The target is an HTH myb-type domain-containing protein from Rhizophagus: MKKIERRNNINKTINSDDKKIIINYMKEWNKRGKNPKNPFVQLSKQLKNRYEPKAICNYWWNMLDPHLDHEPFTRDEKEYIYKWVENHQKSNGGNIQWKFLQPEIEKEFGKFRSLNGLKNIWNVKKRQLERTIKDEESKN

The starting antibody Fv, with VH and VL each numbered sequentially: VH: EVQLVESGGGLVQPGGSLRLSCAASGFTISSYHMHWVRQAPGKGLEWVAGIHGKTGRTYYADSVKGRFTISADTSKNTAYLQMNSLRAEDTAVYYCARYVAKRGGRLDYWGQGTLVTVSS VL: DIQMTQSPSSLSASVGDRVTITCRASQDILKYLAWYQQKPGKAPKLLISWASTLQSGVPSRFSGSGSGTDFTLTISSLQPEDFATYYCQQDLGYPFTFGQGTKVEIK

Modelled complex:
């Protein structure tokens, strides 16, 4: 039976030995000047193709990169994210270019946050706003 | 008024070490980021290293990573650049500068620079 | 790493001339760009941040424009004190990078 796995599947299925292989490869990749430019193809081969290069890529940048800050977001960070998104949407026709927020948060707070972490902070806020609108509409 | 004064430059042989200092006045370095930018004789500007004043997180150019260490002492309101394993290509005037991240970031105040010469 | 390319590398101009210097980024940096002026033997001085915001105390004859990859510094009427080297710098993210500089010389 063929199933289409969600991108979180590597997160649920990866064993500790494979995690170590990814971490060690990426450390050496950085030491040798980031060659090859796309390390995840070679890394997938070293893992005997158990995971697609894209899945390893997403896993590294959102979960494994040792530069990532995994602590809960502070109130100040959340408020900065909300304000940045609102301003960015006004300037950019509603489109959110998350790749520009990540370095802003790092420069402002000294914290390297994953792109998925930033998106989730906004998505939680959006859901809260949507509930408030529905609550006001049901009172009328 | 904001002032930055670099010191510690000089002549050193390849493989040697130097420690540069950047004494700040008119502001508290823990509220800003401190950066080092260098300029080889007759050449352009090259960013070298930075430190986030509040968190102490450090950043380095690839050309100096593993050899240089940026640090800050908030009690002395001073940033430092420890330079080890110096090479001829590290010869430059070294500027410290204050970095402000808000509204796109910028190096708004610079010191006078201190010369480092690496020569056998 | 983001490469910054300035053009021209040098120019000669007379007092009163309109001077235009361009800066191109190797990728989209929105407006995360600053301009610096440096005179011989001196530290750089910030002129413009966020592509177009004039730093306090900088004469209004300096202006910046652009977004994305292409940026321009303009001096509307060149003054004797404006003969210097000008640098652009991306400040989107680490490592920060500068253009190679544009030297403005008296004709």
């Amino acid at each position: 039976m063929k199933k289409i796995e969600r991108r979180n599947n590597i997160n649920k299925t990866i064993n500790s030995d494979d995690k170590k292989i990814i971490i060690n490869y990426m450390k050496e990749w950085n030491k040798r000047g980031k060659n090859p430019k796309n390390p995840f193809v070679q890394l997938s081969k070293q893992l005997k193709n158990r995971y697609e290069p894209k899945a390893i890529c997403n896993y590294w940048w959102n979960m494994l990169d040792p530069h990532l800050d995994h602590e809960p977001f502070t109130r100040d960070e959340k408020e900065y994210i909300y304000k940045w998104v609102e301003n960015h949407q006004k300037s950019n026709g509603g489109n959110i270019q998350w790749k520009f927020l990540q370095p802003e948060i790092e420069k402002e707070f000294g914290k390297f946050r994953s792109l998925n972490g930033l998106k989730n902070i906004w998505n939680v806020k959006k859901r809260q706003l949507e509930r408030t609108i529905k609550d006001e509409e049901s009172k009328n | 008024e904001v002032q930055l004064v670099e010191s510690g430059g000089g002549l050193v042989q390849p493989g040697g070490s130097l420690r540069l200092s950047c004494a700040a006045s008119g502001f508290t370095i823990s509220s800003y980021h401190m950066h080092w930018v260098r300029q080889a004789p007759g050449k352009g500007l090259e960013w070298v290293a930075g430190i986030h004043g509040k968190t102490g997180r450090t950043y380095y150019a690839d050309s100096v990573k593993g050899r240089f260490t940026i640090s800050a002492d908030t009690s002395k309101n001073t940033a430092y650049l420890q330079m080890n394993s110096l090479r001829a290509e590290d010869t430059a005037v070294y500027y410290c500068a204050r970095y402000v991240a808000k509204r796109g970031g910028r190096l708004d105040y610079w010191g006078q620079g201190t010369l480092v010469t690496v020569s056998s | 790493d983001i490469q910054m390319t300035q053009s021209p590398s040098s120019l000669s101009a007379s007092v009163g001339d309109r001077v235009t210097i361009t800066c191109r980024a190797s990728q989209d940096i929105l407006k995360y760009l600053a301009w610096y002026q440096q005179k011989p033997g001196k530290a750089p001085k910030l002129l413009i941040s966020w592509a177009s915001t004039l730093q306090s105390g900088v004469p209004s004859r300096f202006s910046g424009s652009g977004s994305g990859t292409d940026f321009t510094l303009t001096i509307s009427s060149l003054q004797p004190e404006d003969f210097a080297t000008y640098y652009c710098q991306q400040d989107l993210g680490y490592p920060f990078t500068f253009g190679q500089g544009t030297k403005v010389e008296i004709k």

Nothing here is measured: every structure and every effect on binding is a computer prediction.

The first mutant is VH His33Arg/VL Leu92Met. VH His33 hydrogen-bonds to the backbone of the target's Lys107, while VL Leu92 rests on target Phe100 and Pro103 and bonds to Lys107 through its own backbone. The modelled interaction gets far weaker, so the starting design remains the reference, the best design so far. The antibody has no reliable placement. Arginine may be too long and too positive beside a lysine, though either swap could be responsible.

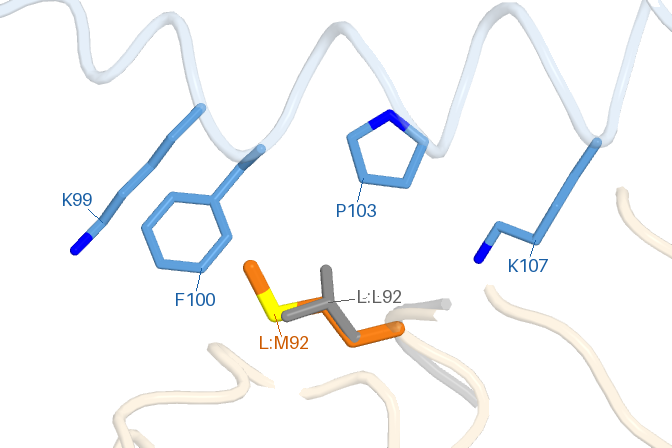
VL Leu92Met laid onto the earlier pose, with the old side chain gray, the new one orange, and target Phe100, Pro103 and Lys107 blue. Each close-up shows one of several predicted models, with close polar atoms joined by dashes; some don't hold up in repeat predictions, and the text doesn't count them.

In VH Leu107Phe/VL Leu30Tyr, the VH leucine has no lasting contact with the target, and the VL leucine, in CDR-L1, leans on target Phe100. The modelled interaction gets stronger, and both swaps enter the reference. VL Tyr30 now touches target His88 as well as Phe100, while VH Phe107 stays out of steady contact. Nearby, VL Asp28 and Asp91 gain salt bridges to target Lys99 and Lys107 respectively, and VL Tyr32 gains a hydrogen bond to target Trp84. A broad ring plausibly suits this aromatic patch, although the VH swap could contribute indirectly.

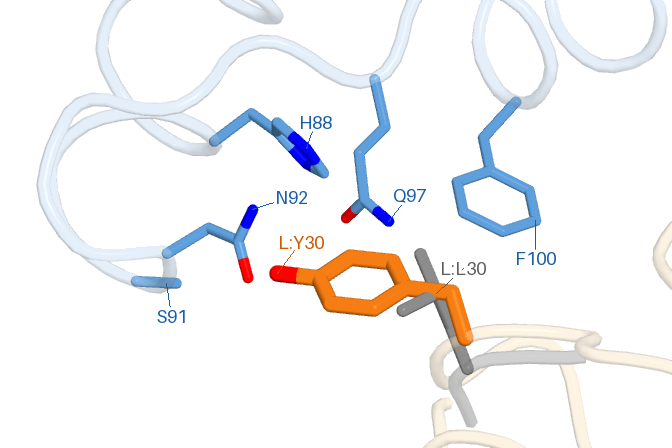
VL Leu30Tyr beside target His88 and Phe100.

VH His33Tyr/VL Asp91Tyr changes two partners of target Lys107: the histidine bonds to its backbone, and the aspartate pairs with its charge. The result is a much weaker modelled interaction, with no trustworthy binding geometry. Larger rings may crowd the lysine just as it loses a negative partner.

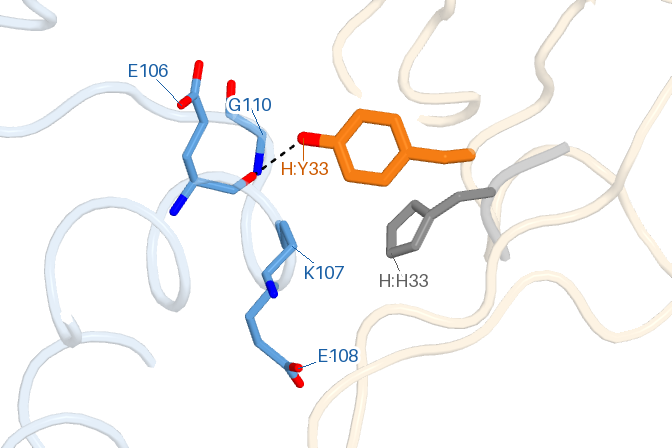
VH His33Tyr with target Glu106, Lys107 and Glu108.

VL Gly93Lys adds a side chain where glycine only grazes target Pro103. The modelled interaction is essentially unchanged, and the reference keeps glycine. The new lysine lies against Pro103, but the salt bridge between VL Asp91 and target Lys107 disappears amid other shifts, so gains and losses may cancel.

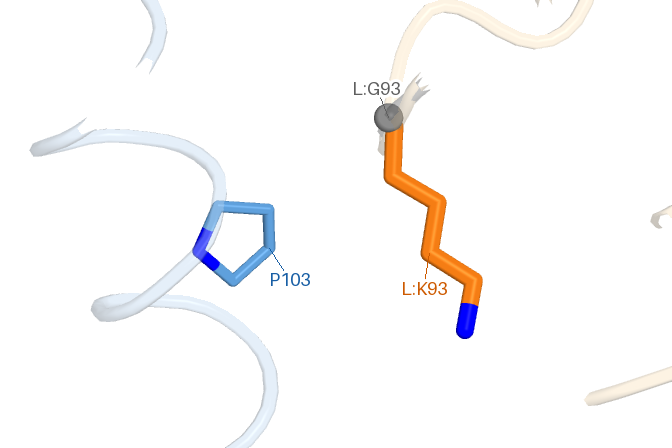
VL Gly93Lys next to target Pro103.

Next comes VL Asp28His/Tyr32Glu. Both original residues touch target Phe100; the aspartate also pairs with target Lys99, and the tyrosine hydrogen-bonds to target Trp84 and Glu104. The modelled interaction weakens sharply, leaving no dependable contacts to inspect. Trading an aromatic ring for a negative charge near Glu104 is a likely cost, as is removing the partner of Lys99.

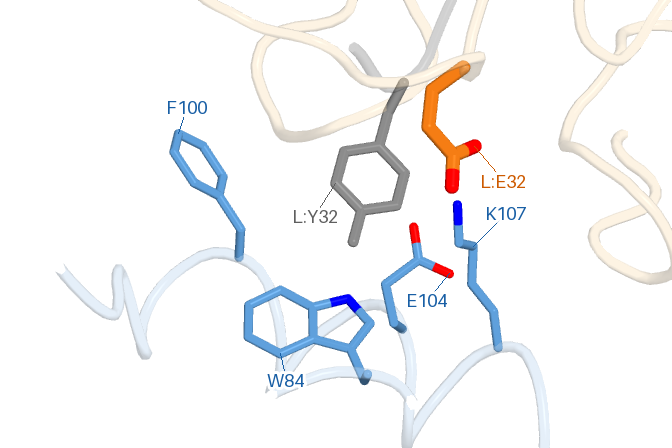
VL Tyr32Glu among target Trp84, Phe100 and Glu104.

VH Arg103Gly/VL Tyr30Phe removes an arginine that brushes target Tyr80 and Glu104, and takes the hydroxyl off the ring lying against target His88 and Phe100. The modelled interaction holds about level, and neither swap is kept. VH Gly103 makes no steady contact, while VL Phe30 preserves the tyrosine's packing, suggesting that the ring matters more than the hydroxyl here.

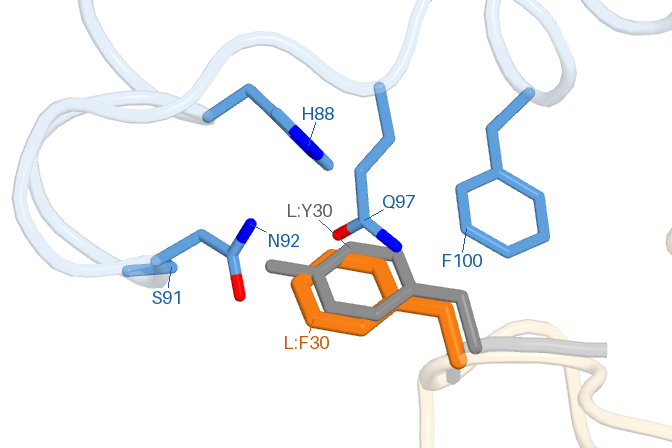
VL Tyr30Phe beside target His88 and Phe100.

VH Lys102Arg replaces a CDR-H3 lysine that sits against target Glu108. Little changes in the strength of the modelled interaction, so lysine stays. Arginine does form a salt bridge with Glu108, but such pairs often gain little more than it costs to pull their charges from water, which may apply here.

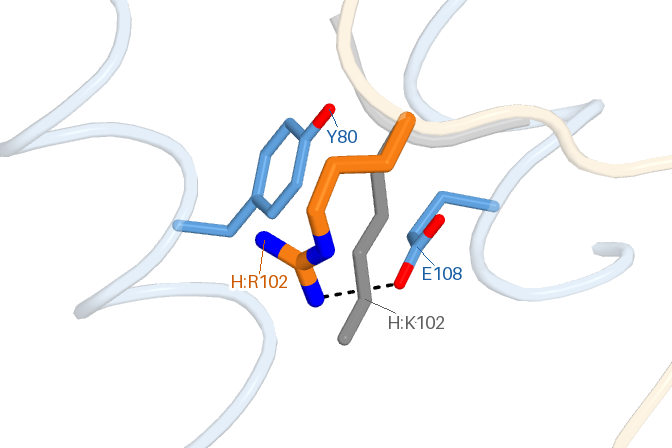
VH Lys102Arg with target Tyr80 and Glu108.

With VL Tyr32Phe/Asp91Val, the swaps fall on the tyrosine that hydrogen-bonds to target Trp84 and Glu104 and the aspartate that pairs with target Lys107. This mutant has a weaker modelled interaction. VL Phe32 still lies against target Phe100 and Glu104, and VL Val91 keeps the backbone bond to Lys107, but the side-chain hydrogen bonds and salt bridge are gone. Packing alone apparently cannot replace them, though their separate worth is unknown.

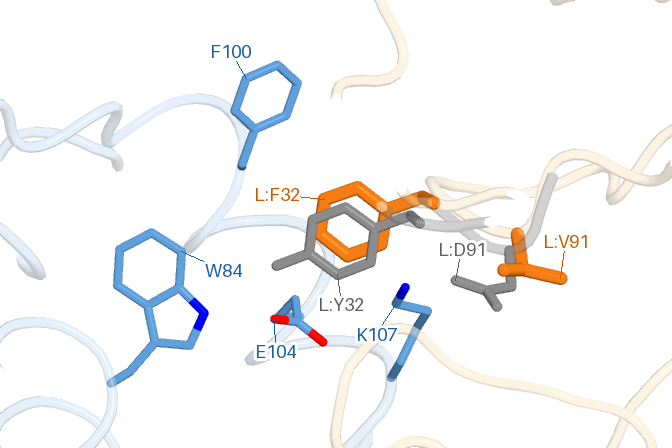
VL Tyr32Phe/Asp91Val with target Trp84, Phe100, Glu104 and Lys107.

VH Arg103Ser puts a small polar residue in place of the arginine skimming target Tyr80 and Glu104. The modelled interaction is about as strong as before, and the reference stands. Serine's backbone bonds to Glu104, while VH Lys102 loses its packing against target Glu108, perhaps making an even trade.

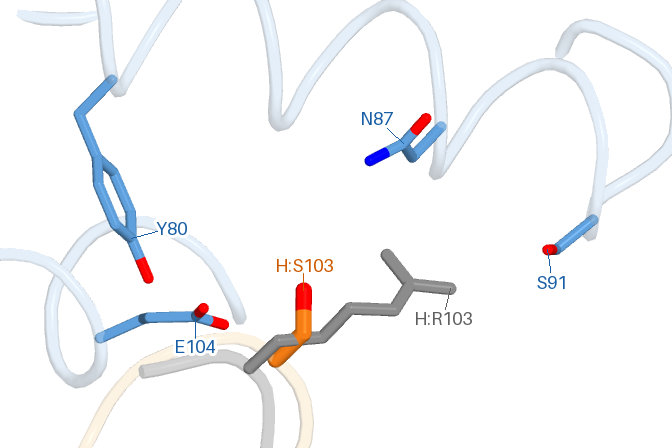
VH Arg103Ser near target Tyr80 and Glu104.

VH Tyr99Trp/VL Tyr32Phe alters the VH ring that flanks target Lys107 and the VL ring that bonds to target Trp84 and Glu104. The modelled interaction gets weaker, and the antibody's position becomes uncertain. Both mutants containing VL Phe32 have lost ground, which hints that the hydroxyl matters, but the bulkier tryptophan may also hurt.

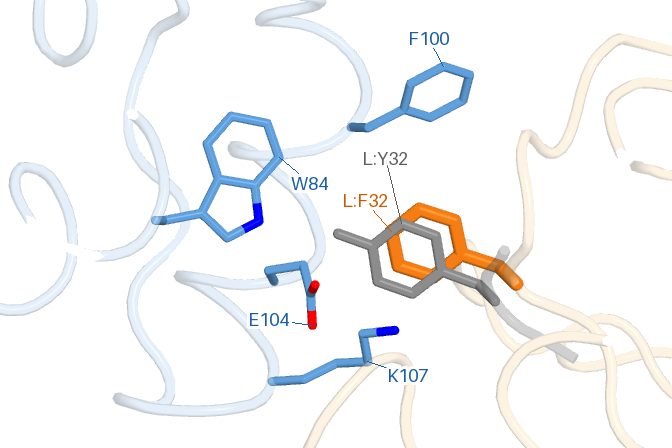
VL Tyr32Phe among target Trp84, Phe100 and Glu104.

VH His33Ala/VL Leu92Thr shrinks the histidine bonded to the backbone of target Lys107 and the leucine resting on target Phe100 and Pro103. A stronger modelled interaction makes this the new reference. VH Ala33 has no steady contact, and VL Thr92 still touches Phe100. Elsewhere, VH Thr55 gains a hydrogen bond to the backbone of target Gly110, and VL Tyr94 settles against Lys107. Arginine and methionine fared poorly at these same positions, so smaller residues may let the surrounding loops seat better, though neither swap is tested alone.

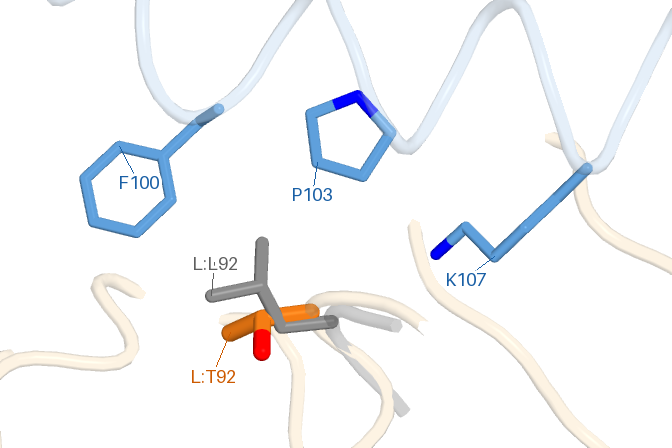
VL Leu92Thr with target Phe100, Pro103 and Lys107.

In VH Arg57Ser/VL Tyr32Arg, the outgoing arginine hydrogen-bonds to the backbone of target His67, and the tyrosine engages target Trp84, Phe100 and Glu104. The modelled interaction becomes far weaker, and no convincing arrangement emerges. An arginine at VL 32 could in principle pair with Glu104, but charge seemingly cannot make up for what these swaps remove.

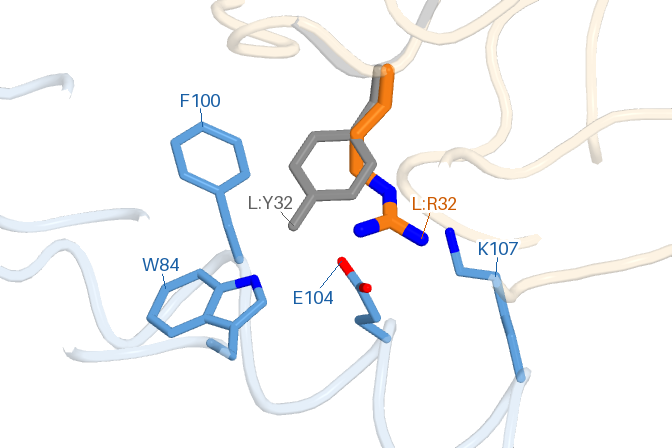
VL Tyr32Arg laid onto the earlier pose, with target Trp84, Phe100 and Glu104.

VH Arg57Gln/VL Ile29Leu exchanges the same partner of target His67, along with an isoleucine at the fringe of target Phe100. Here the modelled interaction weakens greatly, and the complex cannot be placed with confidence. Glutamine may be too short to reach His67, or leucine may reshape CDR-L1.

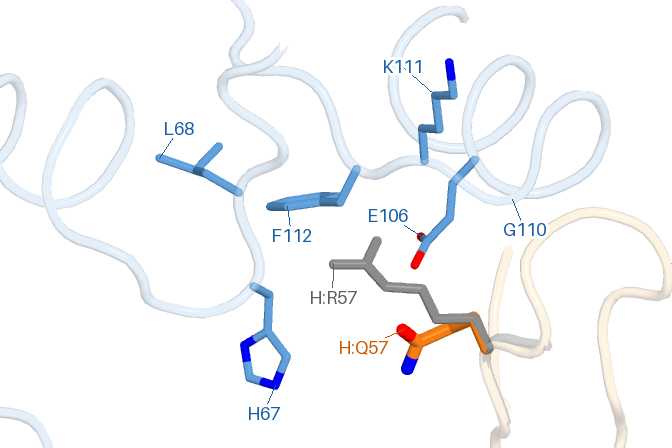
VH Arg57Gln laid onto the earlier pose, with target His67, Leu68 and Glu106.

VH Arg103Ser returns on the current reference, where the arginine's backbone bonds to target Glu104. This time the modelled interaction strengthens, and serine joins the reference. It makes no steady contact itself, but neighboring VH Lys102 gains a backbone hydrogen bond to target Glu108. The loop may settle differently, although the contacts do not clearly explain why this swap was neutral before.

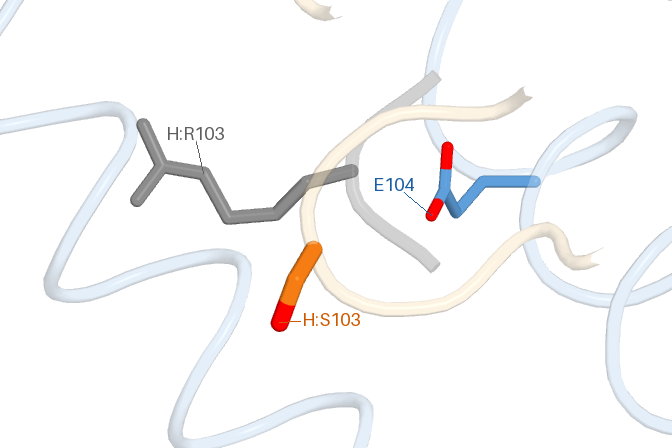
VH Arg103Ser beside target Glu104.

VH Arg57Trp/VL Thr92Trp replaces the arginine bonded to target His67 and the threonine that touches target Phe100 and bonds through its backbone to target Lys107. The modelled interaction comes out much weaker, with no reliable fit. Tryptophan may be too bulky at either site, and the arginine's long polar reach is again missing.

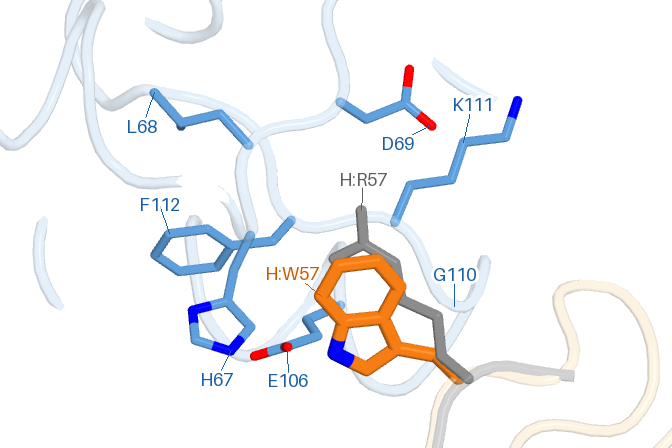
VH Arg57Trp laid onto the earlier pose, with target His67, Glu106 and Phe112.

The best design carries VH His33Ala/Arg103Ser/Leu107Phe and VL Leu30Tyr/Leu92Thr. Its modelled interaction is far stronger than the starting design's, and its interface is predicted with moderate confidence.

Its sequence: VH: EVQLVESGGGLVQPGGSLRLSCAASGFTISSYAMHWVRQAPGKGLEWVAGIHGKTGRTYYADSVKGRFTISADTSKNTAYLQMNSLRAEDTAVYYCARYVAKSGGRFDYWGQGTLVTVSS VL: DIQMTQSPSSLSASVGDRVTITCRASQDIYKYLAWYQQKPGKAPKLLISWASTLQSGVPSRFSGSGSGTDFTLTISSLQPEDFATYYCQQDTGYPFTFGQGTKVEIK

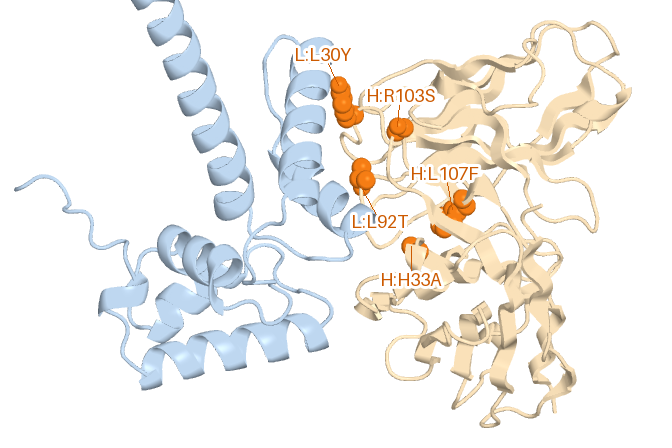
The final complex, with the target pale blue, the binder pale orange and the changed side chains as orange spheres.

The predictions favor a binder that covers the target's Trp84, His88 and Phe100 with aromatic rings: tyrosine or phenylalanine at VL 30, and tyrosine at VL 32, where it can hydrogen-bond to target Trp84 and Glu104. Around target Lys107, they favor the negative charge of VL Asp91, with the rings of VH Tyr99, VL Tyr94 and VL Phe96 alongside. In CDR-H2, the polar side chains of VH His52, Thr55 and Arg57 hold the target's backbone, and VH Tyr59 bonds to target Glu106.

Small residues are favored at VH 33 and VL 92 together, and in that setting at VH 103 too. The predictions argue against adding bulk at VH 33 or VL 92, and against replacing VL Tyr32, VL Asp91 or VH Arg57, though all of these warnings rest on paired swaps.